Scientist: The target is a FLYWCH-type domain-containing protein from Obtectomera, possibly just one domain of it: MEGLQIFSKSVIAALKKEFNDKLERLLSRKKSNSAYFISRSRYEDFITEINVIKSKYNKDFEDYKMLNNYDVIETNGRRKLVKPKDDSSSNVKFYVATDELFGVLHTMHILFNHANKDVMDSEIKTKYCNVSKEVIKLYLSCLKFMLSRNGERLLKLGDFTFTRRFSQGTRCNWVCYTHNEHGCQATAYTEHNDLLYANNEHNHPPTEFFV

The starting minibinder is: SEEEKEENNEEEKEILLETIDKMIEYLKEKGASKEKISNLENIYKMVIKDEEDIDEKLNIFDMVLDYMKDDYGKLKPFLKKQSEKMAKVYRRSQ

The two are predicted to dock like this:
């Protein structure tokens, strides 16, 4: 059984918030001018700067350093920052702004049949130049279908783990893994691996025994 | 205005959904893998259920086009038309 692929609106918003909160914590430990993490404002600044540089008659050394790392193309009326194509590579590789990371990762995860970390990294590297395994792992840690050592089906949502209580047709009902131990009322519902609803309010701290 | 933004957002959604639906139809006709068809169906379901903003929907549009790049075939004129429609909506939203 592969991981959950489609979520209800409220669950996707919660997943996006969890991812972005984790990303902010990760970014707080990084240098602000990291090559891999480009804020929305920096992304737009790079586009403007590259366009200015291209219009210059006389370019200096710093201009050529920029052109060596960044180019701009237009797709569907929108300017996109890309890695310059300088050899026989047939693929254009895109830069992703930090505010786009969740959407790109979530969409890729669905398009590649809820791929694991290694498959996601492989597919992402063909298209994007600044999406690291670290960020992919961050995304995958937020929602995850897995098997216990006993072969039980588990759903992890954030730091909390759910076990499948009951299924009917294509719909599954999940309860917090420690439901009996703590009387936890947290529940989730899925249909065709789509998380339709989750009450992710737990009466206990996260347990790490099941990852 | 807020009403114009909402209308553009809904038009963009309609273009995206129509495009994915046609991709699915085309892949079924040509006998593509059930996995590839199912993955696009899941994107369709996501777009219906979610309220992505205009830039997010445009990113999804670009990603499904790339996903289909080896399967364009007879679909190419339609996809070009959809790209032109999407660009028009985007320019209007600016």
């Amino acid at each position: 059984m592969e991981g959950l692929q489609i979520f209800s609106k409220s669950v996707i918003a919660a997943l996006k918030k969890e991812f972005n909160d984790k990303l902010e914590r990760l970014l707080s430990r990084k240098k602000s001018n990291s090559a891999y993490f480009i804020s929305r404002s920096r992304y737009e600044d790079f586009i403007t700067e590259i366009n200015v540089i291209k219009s210059k008659y006389n370019k200096d050394f710093e201009d050529y350093k920029m052109l060596n790392n960044y180019d701009v193309i237009e797709t569907n009326g929108r300017r996109k920052l890309v890695k310059p194509k300088d050899d026989s590579s047939s693929n254009v590789k895109f830069y992703v702004a930090t505010d786009e990371l969740f959407g790109v990762l979530h969409t890729m995860h669905i398009l590649f049949n809820h791929a694991n970390k290694d498959v996601m990294d492989s597919e992402i590297k063909t298209k994007y130049c600044n999406v690291s395994k670290e960020v992919i792992k961050l995304y995958l840690s937020c929602l995850k279908f897995m098997l216990s050592r006993n072969g039980e089906r588990l759903l992890k949502l954030g730091d909390f783990t759910f076990t499948r209580r009951f299924s009917q047709g294509t719909r599954c009902n999940w309860v917090c893994y420690t439901h009996n131990e703590h009387g936890c009322q947290a529940t989730a519902y899925t249909e065709h691996n789509d998380l339709l609803y989750a009450n992710n309010e737990h009466n206990h701290p996260p347990t790490e025994f099941f990852v | 205005s807020e009403e114009e933004k909402e209308e553009n957002n809904e038009e963009e959604k309609e273009i995206l959904l129509e495009t994915i639906d046609k991709m699915i139809e085309y892949l079924k006709e040509k006998g593509a893998s059930k996995e590839k068809i199912s993955n696009l169906e899941n994107i369709y379901k996501m777009v219906i259920k979610d309220e992505e903003d205009i830039d997010e929907k445009l990113n999804i549009f670009d990603m499904v086009l790339d996903y289909m790049k080896d399967d364009y075939g007879k679909l190419k004129p339609f996809l070009k038309k959809q790209s032109e429609k999407m660009a028009k909506v985007y320019r209007r939203s600016q």

Colleague: Every structure and outcome here comes from computer prediction, not from measurement.

Scientist: Take Glu25Ser+Glu35Gln in the binder. Glu25, in helix 1, has no stable target contact, while Glu35, in helix 2, hydrogen-bonds to and packs against the target's Asn113. How does this mutant stack up against the start?

Colleague: Ahead of it in predicted binding, so it becomes the current lead. Gln35 keeps the same contacts, Ser25 makes none, and the binder's Glu51 loses its salt bridge to the target's Lys9. The contacts don't explain the gain.

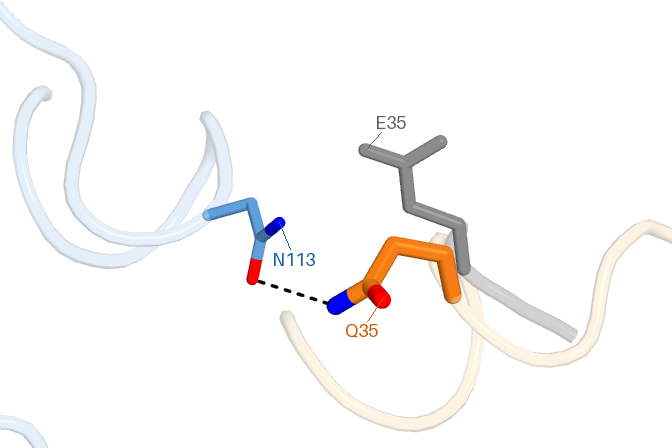
Glu35Gln beside the target's Asn113, with the old side chain gray, the new one orange and target residues blue. Each close-up shows one of several predicted models, with close polar atoms joined by dashes; the description keeps to bonds found in a majority of the models.

Scientist: Rate Asn39His+Ile60Asn. Asn39, in helix 2, hydrogen-bonds to the backbone of the target's Leu111, and Ile60, in helix 3, grazes its Thr107.

Colleague: Very harmful, the prediction says, and no reliable bound arrangement emerges. Histidine may not fit where the small amide did, or a polar residue at 60 may unsettle the binder's fold.

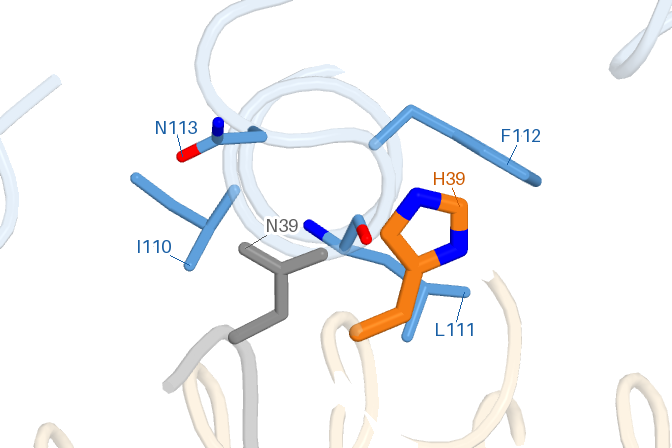
Asn39His near the target's Ile110, Leu111, Phe112 and Asn113.

Scientist: What is the effect of Lys45Arg+Tyr67Gln? Lys45 makes no lasting contact. Tyr67, in helix 3, packs against the target's Leu111 and Phe112 and hydrogen-bonds to the Leu111 backbone.

Colleague: Strongly unfavourable: predicted binding suffers. Arg45 stays out of contact, and Gln67 keeps only the packing on Leu111. I suspect this hydrophobic patch needs the ring's broad surface.

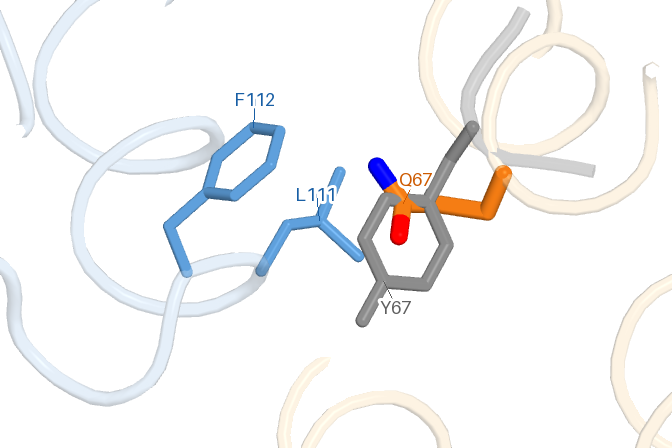
Tyr67Gln beside the target's Leu111 and Phe112.

Scientist: Asn59Met+Ser83Tyr: tighter, looser or the same? Asn59, in helix 3, hydrogen-bonds to the target's Arg78, Lys80 and Glu100, and Ser83, in helix 4, to its Asn76.

Colleague: Much looser, as modelled. Met59 rests on the target's Gly103 and Val104, while Tyr83 bonds to Thr75 and packs on Asn76. The binder's Asp55 also lets go of Arg78. Methionine can't replace the amide's hydrogen bonds, and tyrosine may crowd the loop.

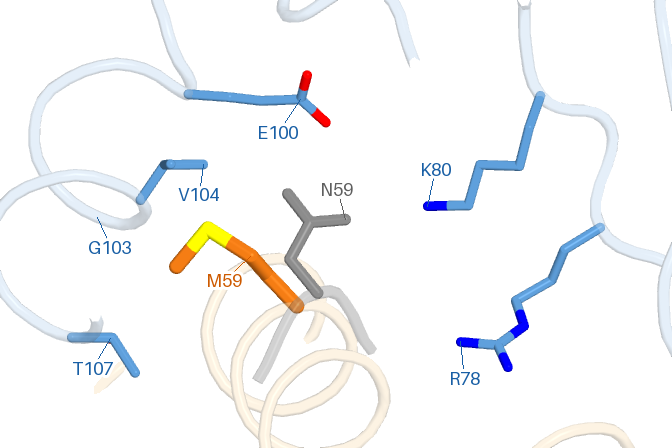
Asn59Met among the target's Arg78, Lys80, Glu100, Gly103 and Val104.

Scientist: Judge Met46Ser+Ser83Met. Met46, in helix 2, lies against the target's Ile12, and Ser83 has that bond to Asn76. Does binding drop?

Colleague: Yes, it is predicted to drop sharply. Ser46 only brushes Ile12, and Met83 touches Asn76 without a hydrogen bond. The binder's Glu51 regains its salt bridge, but Asp55 loses its backbone bond to the target's Arg78. Lost hydrophobic cover at 46 or extra bulk at 83 could be responsible.

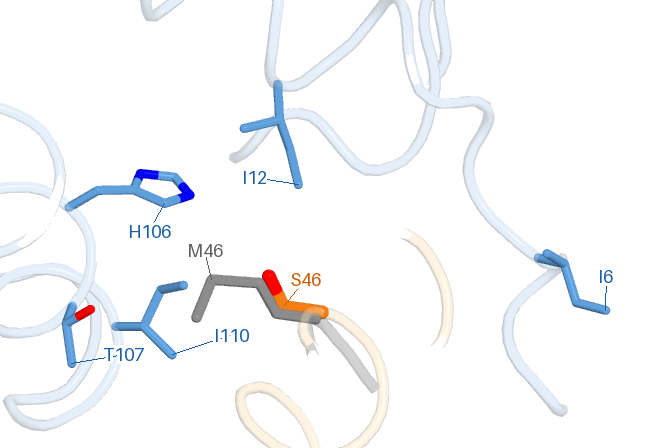
Met46Ser near the target's Ile12, Thr107 and Ile110.

Scientist: How does Ile43Tyr+Met46Leu compare with the current lead? Ile43, in helix 2, nestles against the target's Thr107, Ile110 and Leu111, with Met46 on Ile12.

Colleague: Far behind it in the prediction. Both new side chains pack only on Thr107. Some contacts form elsewhere, but the binder's Gln35, Asp55 and Asn59 all lose hydrogen bonds. The ring may be too large for this site, shifting the whole binder.

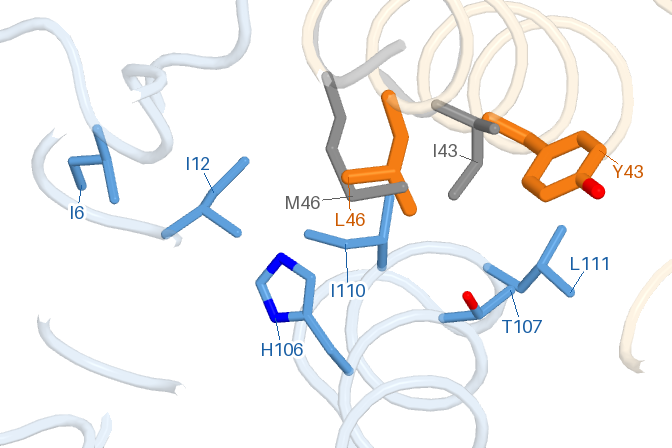
Ile43Tyr+Met46Leu with the target's Ile12, Thr107, Ile110 and Leu111.

Scientist: How would you rate Ile43Phe+Leu58Gln? Ile43 sits on that same patch, and Leu58, in helix 3, leans on the target's Arg78.

Colleague: Very harmful, most likely: the modelled complex has no dependable orientation. That fits a ring being too bulky at 43, though losing leucine's nonpolar surface could matter too.

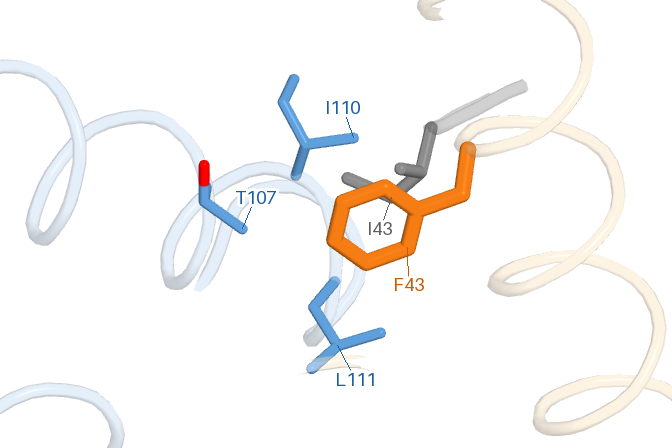
Ile43Phe beside the target's Thr107, Ile110 and Leu111.

Scientist: Characterise Leu40Val+Asp55Glu. Leu40 just reaches the target's Leu111. Asp55, in helix 3, holds its Arg78 through a salt bridge and a backbone hydrogen bond.

Colleague: Unfavourable: computed binding weakens, though less severely. Val40 loses touch with the target. Glu55 keeps the salt bridge and packs on Arg78, but the backbone bond goes. The longer acid may alter the spacing, so matching the charge may not be enough.

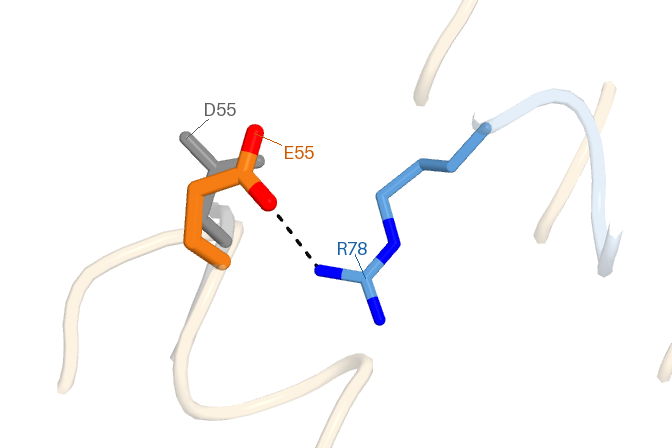
Asp55Glu beside the target's Arg78.

Scientist: Your verdict on Gln35Glu+Asn42Lys? Gln35 bonds to the target's Asn113, and Asn42, in helix 2, skims its Ile110 and His114.

Colleague: About the same predicted binding, so the current lead stays. Glu35 keeps the bond, Lys42 packs on Ile110, and the binder's Arg91 gains a salt bridge to the target's Glu74. Acid and amide can both accept a hydrogen bond, which may explain the tolerance at 35.

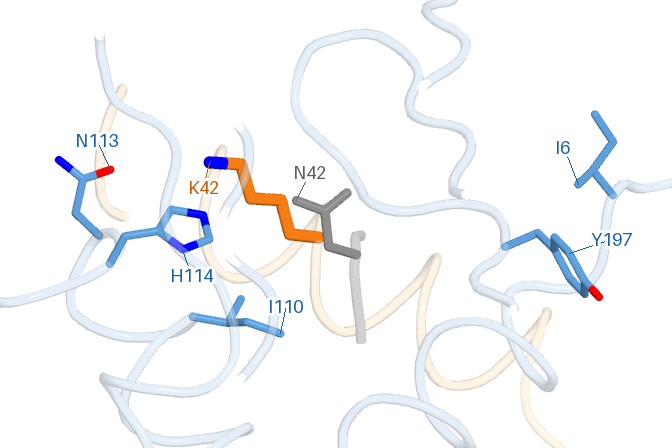
Asn42Lys near the target's Ile110, Asn113 and His114.

Scientist: Does binding drop with Tyr67Arg+Ser83Lys? Tyr67 covers the target's Leu111 and Phe112, and Ser83 bonds to its Asn76.

Colleague: Yes, steeply in the prediction, which finds no trustworthy placement for the binder. Arginine probably suits the hydrophobic patch poorly, and lysine is another large replacement for the small serine.

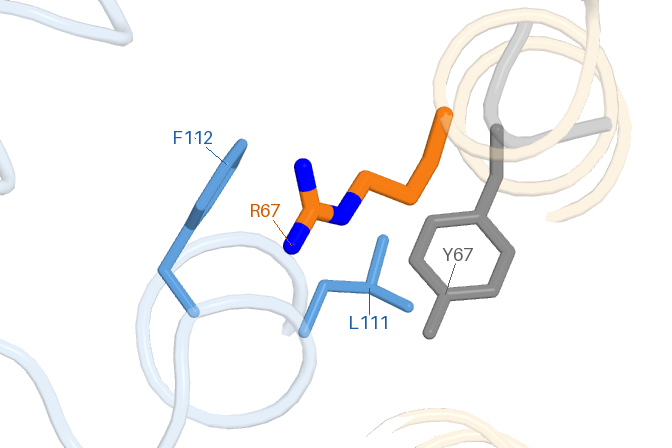
Tyr67Arg beside the target's Leu111 and Phe112.

Scientist: Where does Gln35Asn+Ile43Thr stand against the current lead? Gln35 reaches the target's Asn113, and Ile43 covers its Thr107, Ile110 and Leu111.

Colleague: Far behind, as computed. Asn35 loses contact, and Thr43 hardly meets Ile110 and Leu111. The binder's Met46 and Ile60 settle on Thr107, while Asp55 releases the target's Arg78. Both replacements seem too short, and threonine is also more polar.

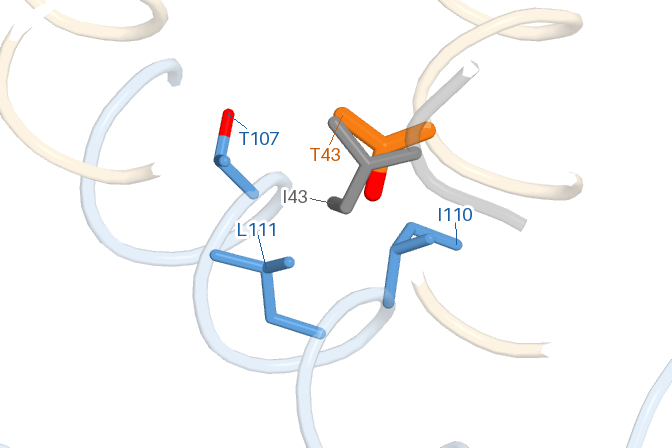
Ile43Thr beside the target's Thr107, Ile110 and Leu111.

Scientist: Rate Ile43Leu+Asp62Glu. Ile43 has the same partners, and Asp62, in helix 3, hydrogen-bonds to the target's Asn76 and forms a salt bridge with its Arg78.

Colleague: Beneficial, the prediction suggests, and this becomes the current lead. Glu62 keeps both interactions and adds a hydrogen bond to Thr75, while Leu43 packs only on Leu111. The binder's Leu58 picks up the target's Asn76, and Asn59 loses its bond to Lys80. Glutamate's reach plausibly helps while leucine preserves size and hydrophobicity, but neither change appears alone.

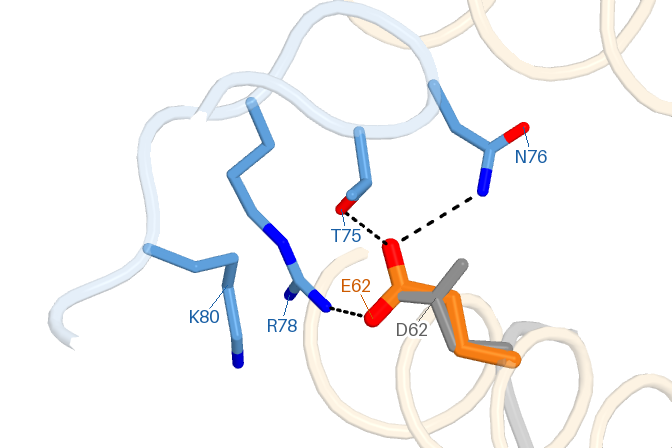
Asp62Glu with the target's Thr75, Asn76, Arg78 and Lys80.

Scientist: What does Lys49Ile+Asn59Trp do? Lys49, in helix 2, forms a salt bridge with the target's Asp194, and Asn59 bonds to its Arg78 and Glu100.

Colleague: It is strongly unfavourable for predicted binding. Ile49 trades the salt bridge for packing on the target's Ser8 and Ile12. Trp59 holds Glu100 but not Arg78, and the binder's Glu62 switches from Arg78 to Lys80. As with methionine, a large hydrophobic residue at 59 seems to disrupt this polar network.

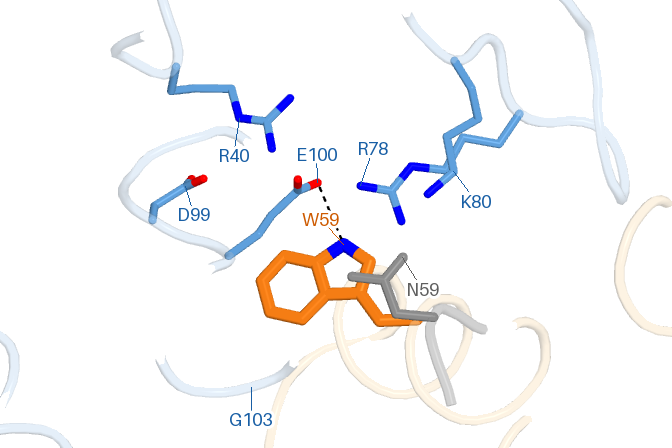
Asn59Trp among the target's Arg78, Lys80, Glu100 and Gly103.

Scientist: Tighter, looser or the same for Glu56Gln+Tyr67Met? Glu56, in helix 3, has a salt bridge to the target's Lys16, and Tyr67 still packs on Leu111 and Phe112 and bonds to the Leu111 backbone.

Colleague: Predicted to be much looser. Neutral Gln56 only grazes the target's Glu100 and Gly103, though the binder's Glu52 takes over Lys16. Met67 retains just the packing on Leu111. Hydrophobicity alone may not replace the ring, although the lost charge could contribute.

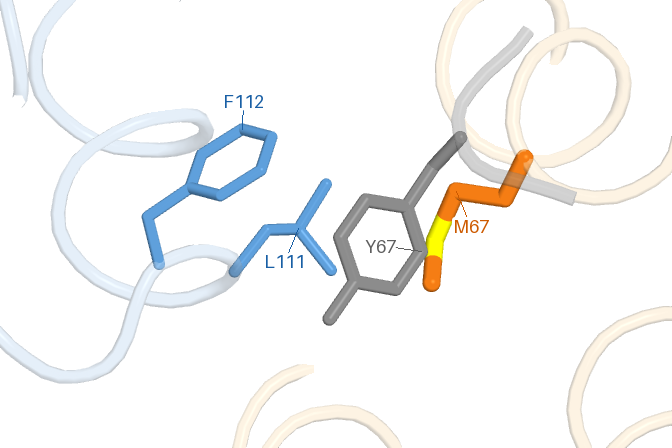
Tyr67Met beside the target's Leu111 and Phe112.

Scientist: Judge Asp50Asn+Asp66Phe. Asp50, in a loop, touches the target's Ile12, and Asp66, in helix 3, packs against its Lys127 and forms a salt bridge with it. Does binding drop?

Colleague: No, predicted binding climbs, and both changes join the current lead. Asn50 lightly touches the target's Ser8, Lys9 and Ile12, and Phe66 packs on Thr126 and Lys127. The binder's Tyr67 loses its bond to Leu111 but gains packing on Met108, while Asn42 and Leu43 gain the target's Leu4 and Ile110, respectively. A ring against lysine's hydrocarbon stretch may be worth more than the salt bridge, though Asn50 could share the credit.

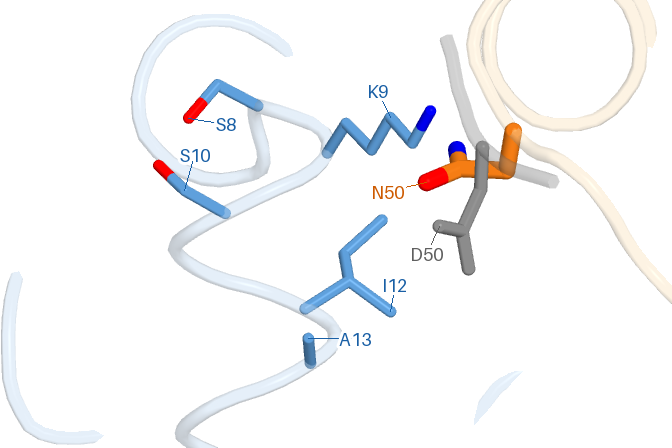
Asp50Asn near the target's Ser8, Lys9 and Ile12.

Scientist: Which design comes out best overall?

Colleague: That one, carrying Glu25Ser+Glu35Gln+Ile43Leu+Asp50Asn+Asp62Glu+Asp66Phe. It is predicted to bind far better than the start, with a confidently modelled interface: SEEEKEENNEEEKEILLETIDKMISYLKEKGASKQKISNLENLYKMVIKNEEDIDEKLNIFEMVLFYMKDDYGKLKPFLKKQSEKMAKVYRRSQ

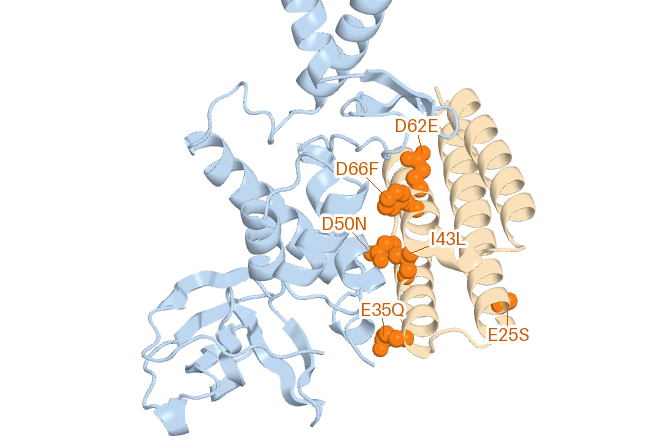
The final complex, with the target pale blue, the binder pale orange and side chains that differ from the start as orange spheres.

Scientist: So what does this target want from a binder?

Colleague: The changes all come in pairs, so single positions are inferences. On the target's helical surface from Val104 to Phe112, the predictions favour hydrophobic cover: leucine or isoleucine at binder position 43, methionine at 46 and 63, and tyrosine at 67. Phenylalanine at 66 extends that cover to the target's Thr126 and Lys127. At the edge, they favour Asn39 for the target's Leu111 backbone and glutamine or glutamate at 35 for its Asn113.

Around the target's Thr75, Asn76 and Arg78, they favour a closely fitted polar network from the binder's Asp55, Asn59, Glu62 and Ser83, flanked by Leu58 and Tyr90. The binder's Glu51 and Glu56 complement the target's Lys9 and Lys16. Going by the predictions, avoid rings or threonine at 43, bulky residues at 59 and 83, shorter side chains at 35, and giving up the ring at 67.